# Mutating a minibinder against a Saprospiraceae sigma factor

The target is a sigma-70 family RNA polymerase sigma factor, or possibly one domain of it, from a Saprospiraceae bacterium.

Target sequence: MKPEELEALDLLRQEFKLEFAADPDLNQIIEQLADQVAYYLEHKPDLLFSYFYRMDIDEQDVAHVLNFPQEEPVNILLAKMIFYRQVARAQTKLHYRQSPIEWDFQDDPYSS

Starting 70-residue binder: SEEEIEDLIEGIENFIKNMEQLEKDAVKYLKKAKSPEEKERILEEYKEKVENKTIDFLKYLKIEIEELLN

The two are predicted to dock like this:
Amino acid sequence: MKPEELEALDLLRQEFKLEFAADPDLNQIIEQLADQVAYYLEHKPDLLFSYFYRMDIDEQDVAHVLNFPQEEPVNILLAKMIFYRQVARAQTKLHYRQSPIEWDFQDDPYSS
Amino acid sequence: SEEEIEDLIEGIENFIKNMEQLEKDAVKYLKKAKSPEEKERILEEYKEKVENKTIDFLKYLKIEIEELLN
Repeated sequence: MKPEELEALDLLRQEFKLEFAADPDLNQIIEQLADQVAYYLEHKPDLLFSYFYRMDIDEQDVAHVLNFPQEEPVNILLAKMIFYRQVARAQTKLHYRQSPIEWDFQDDPYSS
Repeated sequence: SEEEIEDLIEGIENFIKNMEQLEKDAVKYLKKAKSPEEKERILEEYKEKVENKTIDFLKYLKIEIEELLN
């Protein structure tokens, strides 16, 4: 898995208490997350919608999935939205990486 | 957690280090500049890089703080 996907998994494992044997693939991650989404939709919907808000997941996209026919189960679609949002947040942190080489000089006109 | 706070401090230290490096590089390029027009272009590029690094840092900082409050 890519570094940003590993970090997303680590954070989601803590938030949703996901448990995997070893080296899960993306389908296994999405399926277990989708099971947790279904649980929260049924038993703790306020917590799930609060999580969507905290992650800046587009409210209109969530409403669309919930209110219109979809080719995939709702919990799978919401789990994909959650996972890939966390991947995007991990990408933002990795892009910020500023170790000694940090400034991008690719366009430096004065480099000899 | 304490580990999460240490990561946040490291991110702040990296931002400070990058701002210091941007300033050093701008000074280096200004010393090499041969015209007022070239100096003005270097200062504009410096300003843009400072703004971009600051935006990147603020986005990073927001995410790290949100994770601490989780």

The binder presents two helices. On helix 2, F57, Y60 and I63 lie against target R89, T92, K93 and Y96, while K62, E66 and E67 form salt bridges with target D56, R89 and K93, respectively. Farther along, L22, D25 and Y29 (helix 1) and R41 and K49 (helix 2) meet a target loop bearing W103, F105 and Y110.

Every structure and outcome here comes from computation rather than experiment. Each round mutates the best design so far, called the parent. Residues belong to the binder unless assigned to the target.

1. Our model suggests that E67→F, late in helix 2, hinders recognition of the target. The glutamate touches target L11 and pairs with target K93, whereas the mutant has no reliable placement. Losing the salt bridge may be responsible.

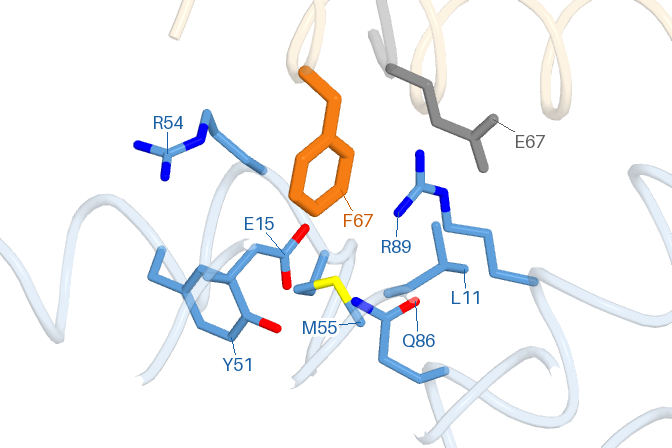
E67→F near target L11, R54 and R89, with the old side chain gray, the new one orange and target residues blue. The close-ups each come from a single predicted structure, whose polar contacts are dashed; the text goes by what most predictions agree on, which may be fewer bonds.

2. R41→Q, in helix 2, is predicted to give a poorer binder than the parent. Arginine rests against target Y110. The shorter, neutral glutamine might not preserve that contact, but its position is uncertain.

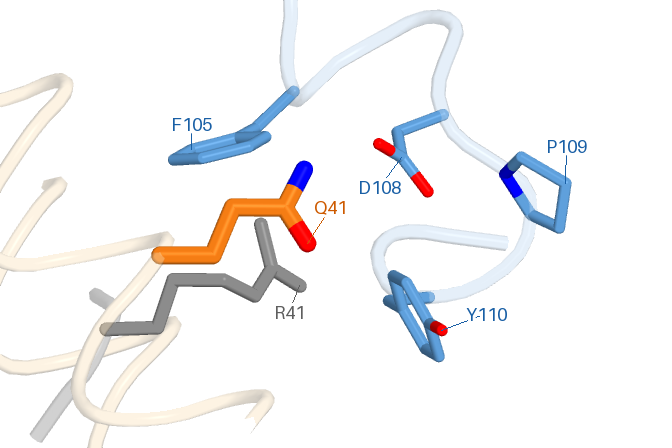
R41→Q beside target F105, P109 and Y110.

3. With R41→H, computed target engagement is comparable to the parent's, and the mutation is not kept. Histidine's ring might replace arginine's flat end against target Y110, although the complex is too uncertain to confirm this.

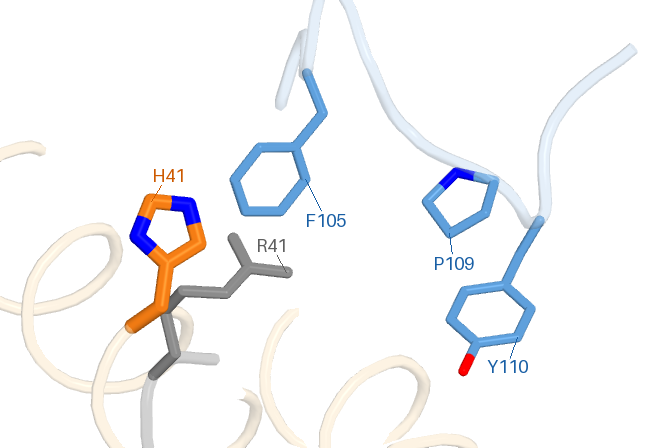
R41→H beside target F105, P109 and Y110.

4. The predicted outcome of K49→A, in helix 2, is no real change in binding. Alanine only grazes target W103, where lysine packs, and the backbone hydrogen bonds from G11 and F15 to target Y96 disappear. A new bond from K53 to the backbone of target P100 may compensate. The parent stays.

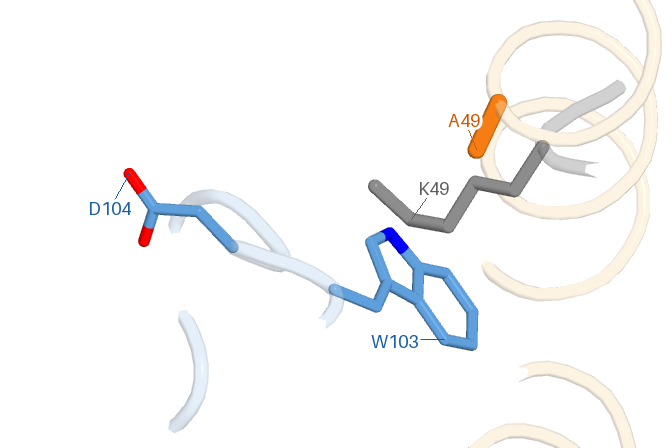
K49→A beside target W103 and D104.

5. The F57→Q mutant is expected to bind less avidly than the parent. This helix 2 phenylalanine lies against target Y96, and a polar amide is plausibly a poor substitute for its ring. No dependable structure emerges.

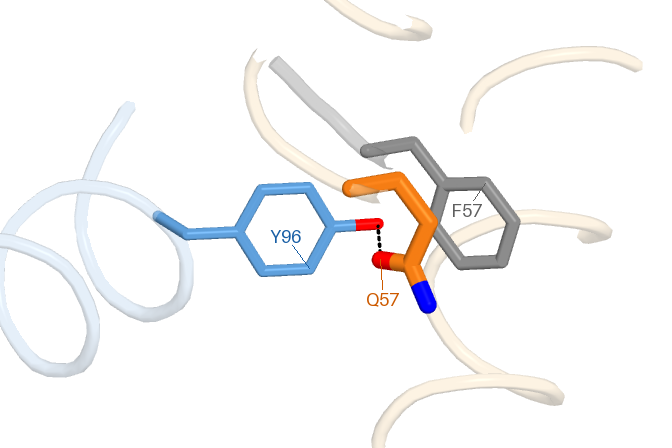
F57→Q beside target Y96.

6. Our model suggests that R41→L impairs recognition, with no clear binding arrangement. Since histidine is tolerated and glutamine is not, the contact with target Y110 may favor an aromatic or cationic group over simple hydrophobicity.

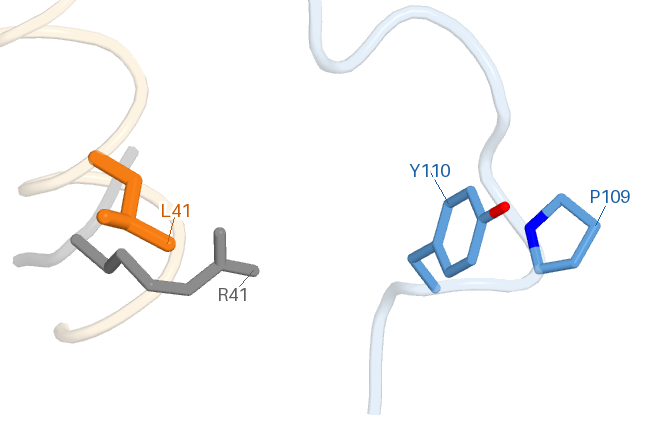
R41→L beside target P109 and Y110.

7. I63→F, in helix 2, yields a poorer predicted binder. Isoleucine nestles among target R89, T92 and K93, where a larger ring may not fit. The mutant cannot be placed with confidence.

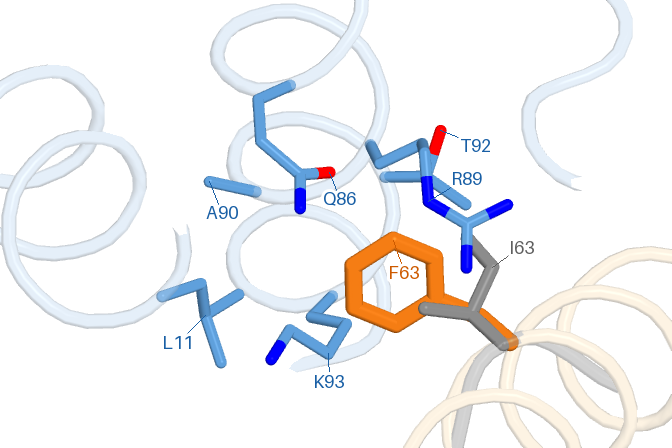
I63→F laid onto the parent's pose, near target R89, T92 and K93.

8. K17→Y, in helix 1, leaves modelled engagement about the same and is not retained. Neither side chain touches the target consistently, which probably explains the indifference.

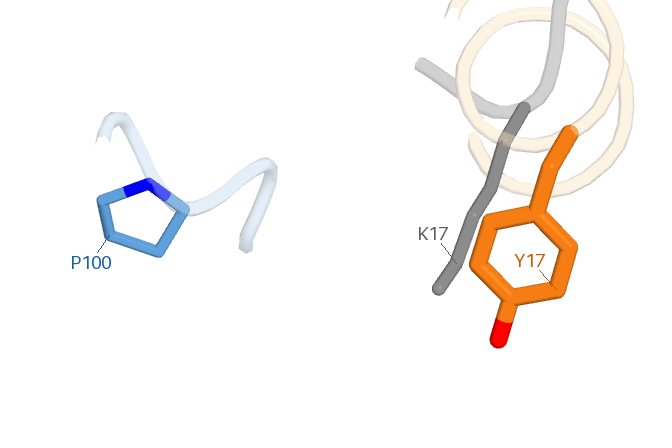
K17→Y shown with target P100.

9. The computed outcome of L22→W, in helix 1, is a loss of binding. Leucine sits against target W103, and a bulky indole may crowd that site, though the mutant's placement is unresolved.

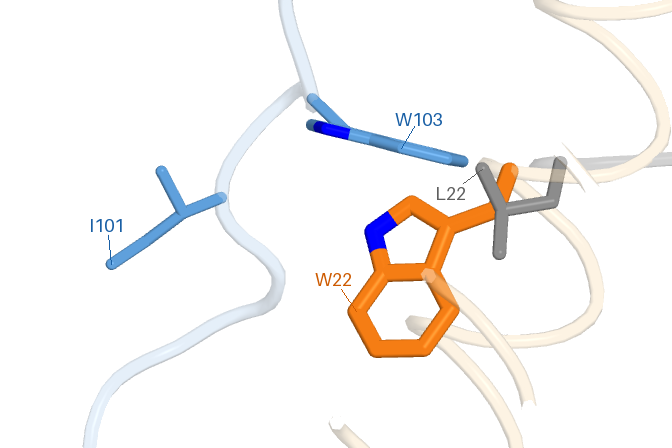
L22→W beside target I101 and W103.

10. The D25→L mutant is predicted to bind far more avidly and becomes the parent. Both side chains contact target W103 from helix 1, but leucine offers the indole a nonpolar surface, probably avoiding the cost of shielding a charge from water. Elsewhere, Q21 now meets target I101, while target R97 gains a backbone hydrogen bond with D7 and a salt bridge with E10.

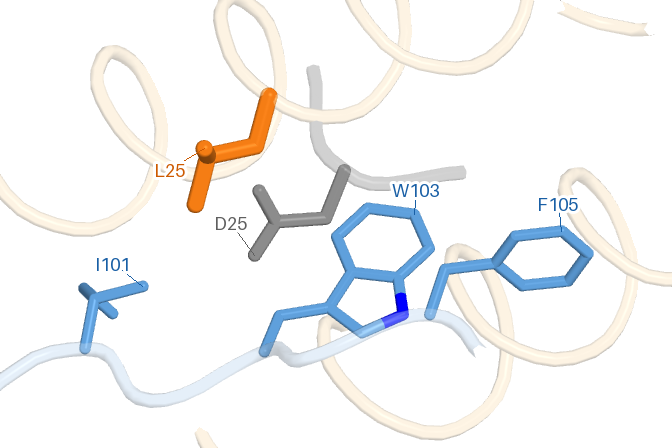
D25→L beside target I101, W103 and F105.

11. Our model suggests that I63→F, repeated on the new parent, severely hinders recognition. Again no trustworthy complex replaces isoleucine's packing against target R89, T92 and K93, consistent with limited room against that helix.

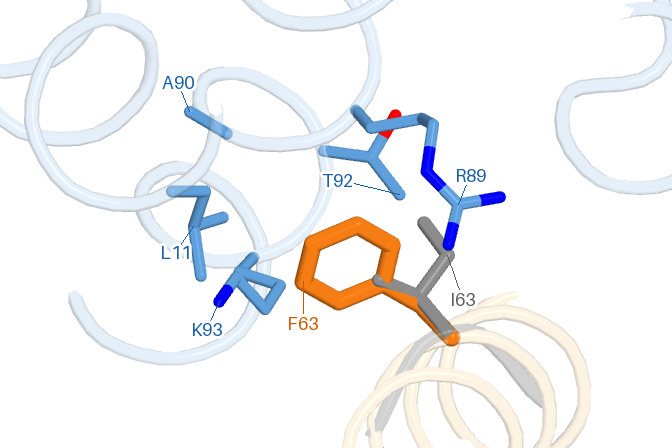
I63→F laid onto the parent's pose, near target L11, R89, T92 and K93.

12. E67→Y is expected to make a poorer binder. Tyrosine hydrogen-bonds to target E15 and lies against target M55 and R89, but surrenders the salt bridge to target K93. D7 picks up that lysine, while the backbone bonds from helix 1 to target Y96 and R97 vanish. Together with round 1, this suggests that glutamate suits the position better than an aromatic ring.

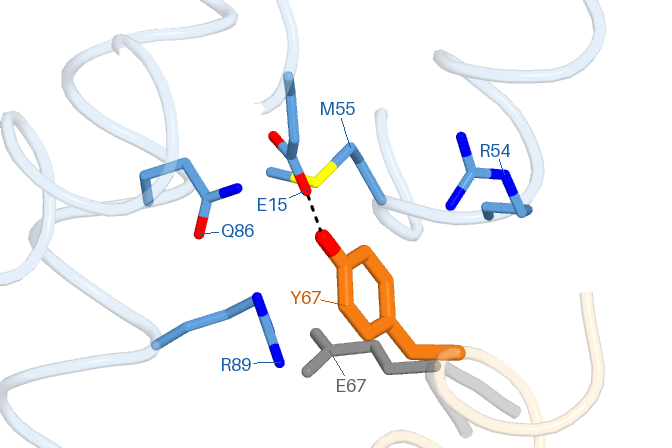
E67→Y near target E15, M55 and R89, with the parent laid onto the new pose.

13. With I42→F, in helix 2, predicted engagement is reduced. Isoleucine touches both target W103 and F105, whereas phenylalanine keeps only the latter. Target R97 also trades D7 and E10 for E64. These losses apparently outweigh a renewed contact between L22 and target W103.

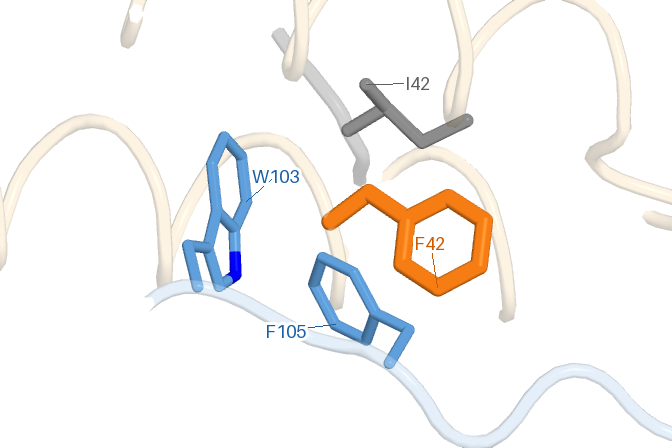
I42→F beside target W103 and F105.

14. The modelled outcome of K59→E, in helix 2, is a gain in binding, and the mutation is carried forward. Lysine only brushes target T92 and glutamate has no steady partner, so the benefit seems indirect, perhaps reflecting less positive charge near a basic surface. Nearby, E66 and E67 gain salt bridges to target R54 and R89, respectively, and E66 no longer sits near the like charge of target D56.

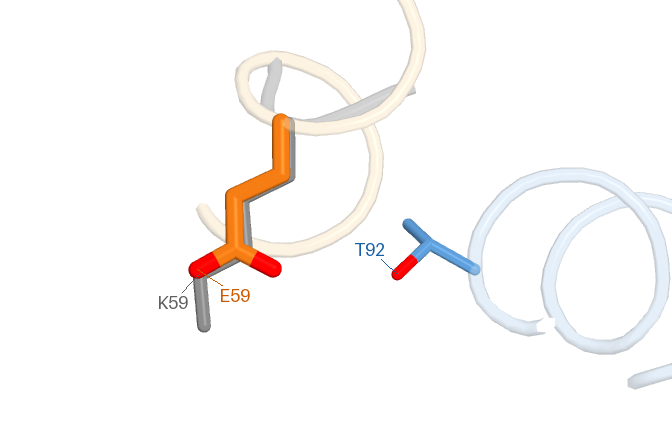
K59→E shown with target T92.

15. The Q21→K mutant is expected to bind less avidly. Either residue contacts target I101 from helix 1, so local packing does not explain the result. Farther away, R41 loses its contact with target P109, and E66 its salt bridge to target R54.

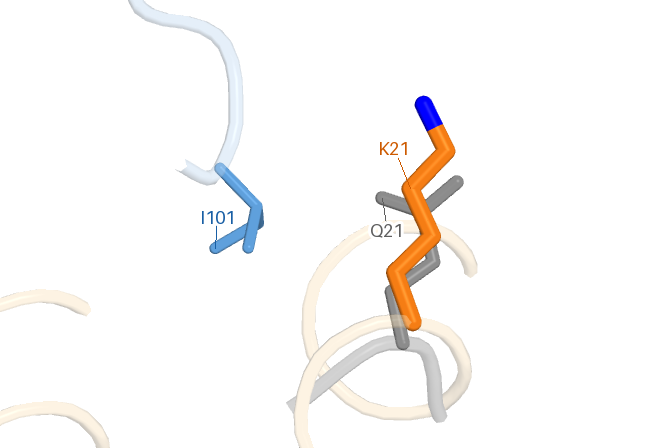
Q21→K beside target I101.

16. Our model suggests that E4→K, N14→L and E66→D together enhance recognition, and all three are kept. In helix 1, L14 extends asparagine's packing on target Y96 to include target R97, while position 4, formerly without a steady contact, brings a like charge near target K93. In helix 2, the shorter D66 preserves the salt bridges to target R54 and R89, although E67 loses its bridge to the latter. Added nonpolar packing may help, but no single mutation can be credited.

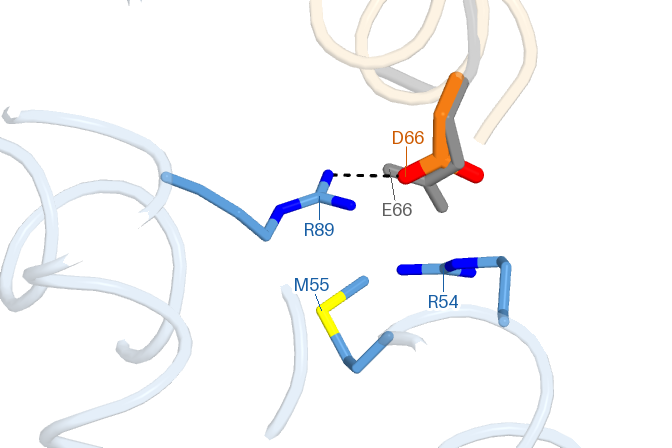
E66→D beside target R54, M55 and R89.

17. Combining F15→L, F57→H and N70→H gives a poorer predicted binder. In helix 1, position 15 loses its backbone hydrogen bond to target Y96 and scarcely reaches it. H57 still lies against that tyrosine and adds a hydrogen bond, while terminal residue 70 stays against target R54. A looser enclosure of the tyrosine is a possible cause, though the effects cannot be separated.

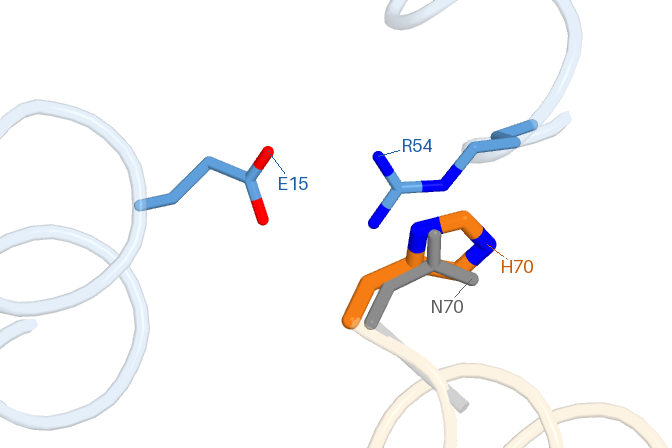
N70→H beside target E15 and R54.

18. With N18→K, Y60→R and K62→E, computed engagement is greatly reduced, and no reliable arrangement is found. In the parent, N18 in helix 1 touches target I101. In helix 2, Y60 lies against target K93 and Y96 and hydrogen-bonds to target R97, while K62 pairs with target D56. Both R60 and E62 could face like charges, but their individual effects are unknown.

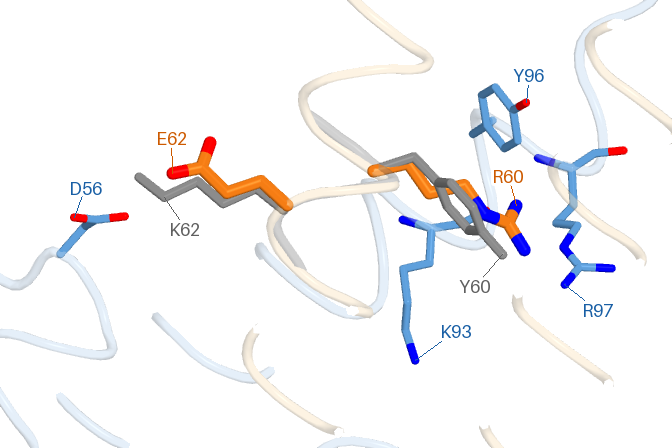
Y60→R and K62→E laid onto the parent's pose, near target D56, K93, Y96 and R97.

The best design is that of round 16, which carries E4→K, N14→L, D25→L, K59→E and E66→D. It has a confidently modelled interface and is predicted to bind far better than the starting design.

Final sequence: SEEKIEDLIEGIELFIKNMEQLEKLAVKYLKKAKSPEEKERILEEYKEKVENKTIDFLEYLKIEIDELLN

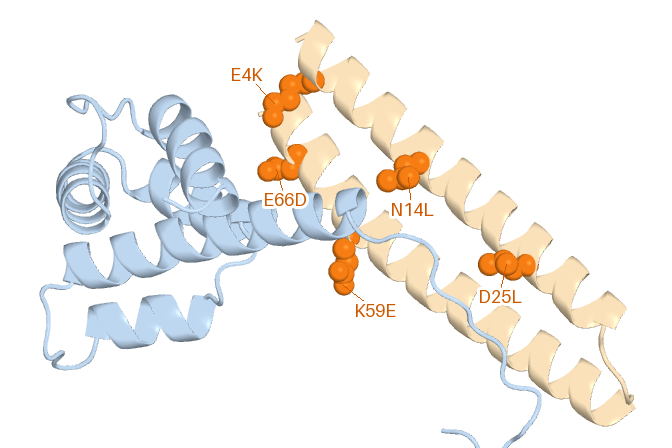
The final complex, with the target pale blue, the binder pale orange and side chains changed from the start as orange spheres.

The predictions favor a binder that serves three regions of the target. Around target I101, W103 and F105, they favor largely nonpolar packing, most clearly from leucine at position 25, supported by L22, A26, Y29 and I42. Along the target helix from R89 to R97, they favor an aromatic F57 and a compact, branched I63, accompanied by L14, F15 and Y60, whose separate contributions are untested. At the end of helix 2, they favor complementary charge: acids at 66 and 67 for target R54, R89 and K93, lysine at 62 for target D56, and glutamate nearby at 59. They disfavor aspartate at 25, glutamine at 57, lysine at 21, and aromatic replacements at 22, 42, 63 or 67. In the starting design, they also disfavor glutamine or leucine in place of R41.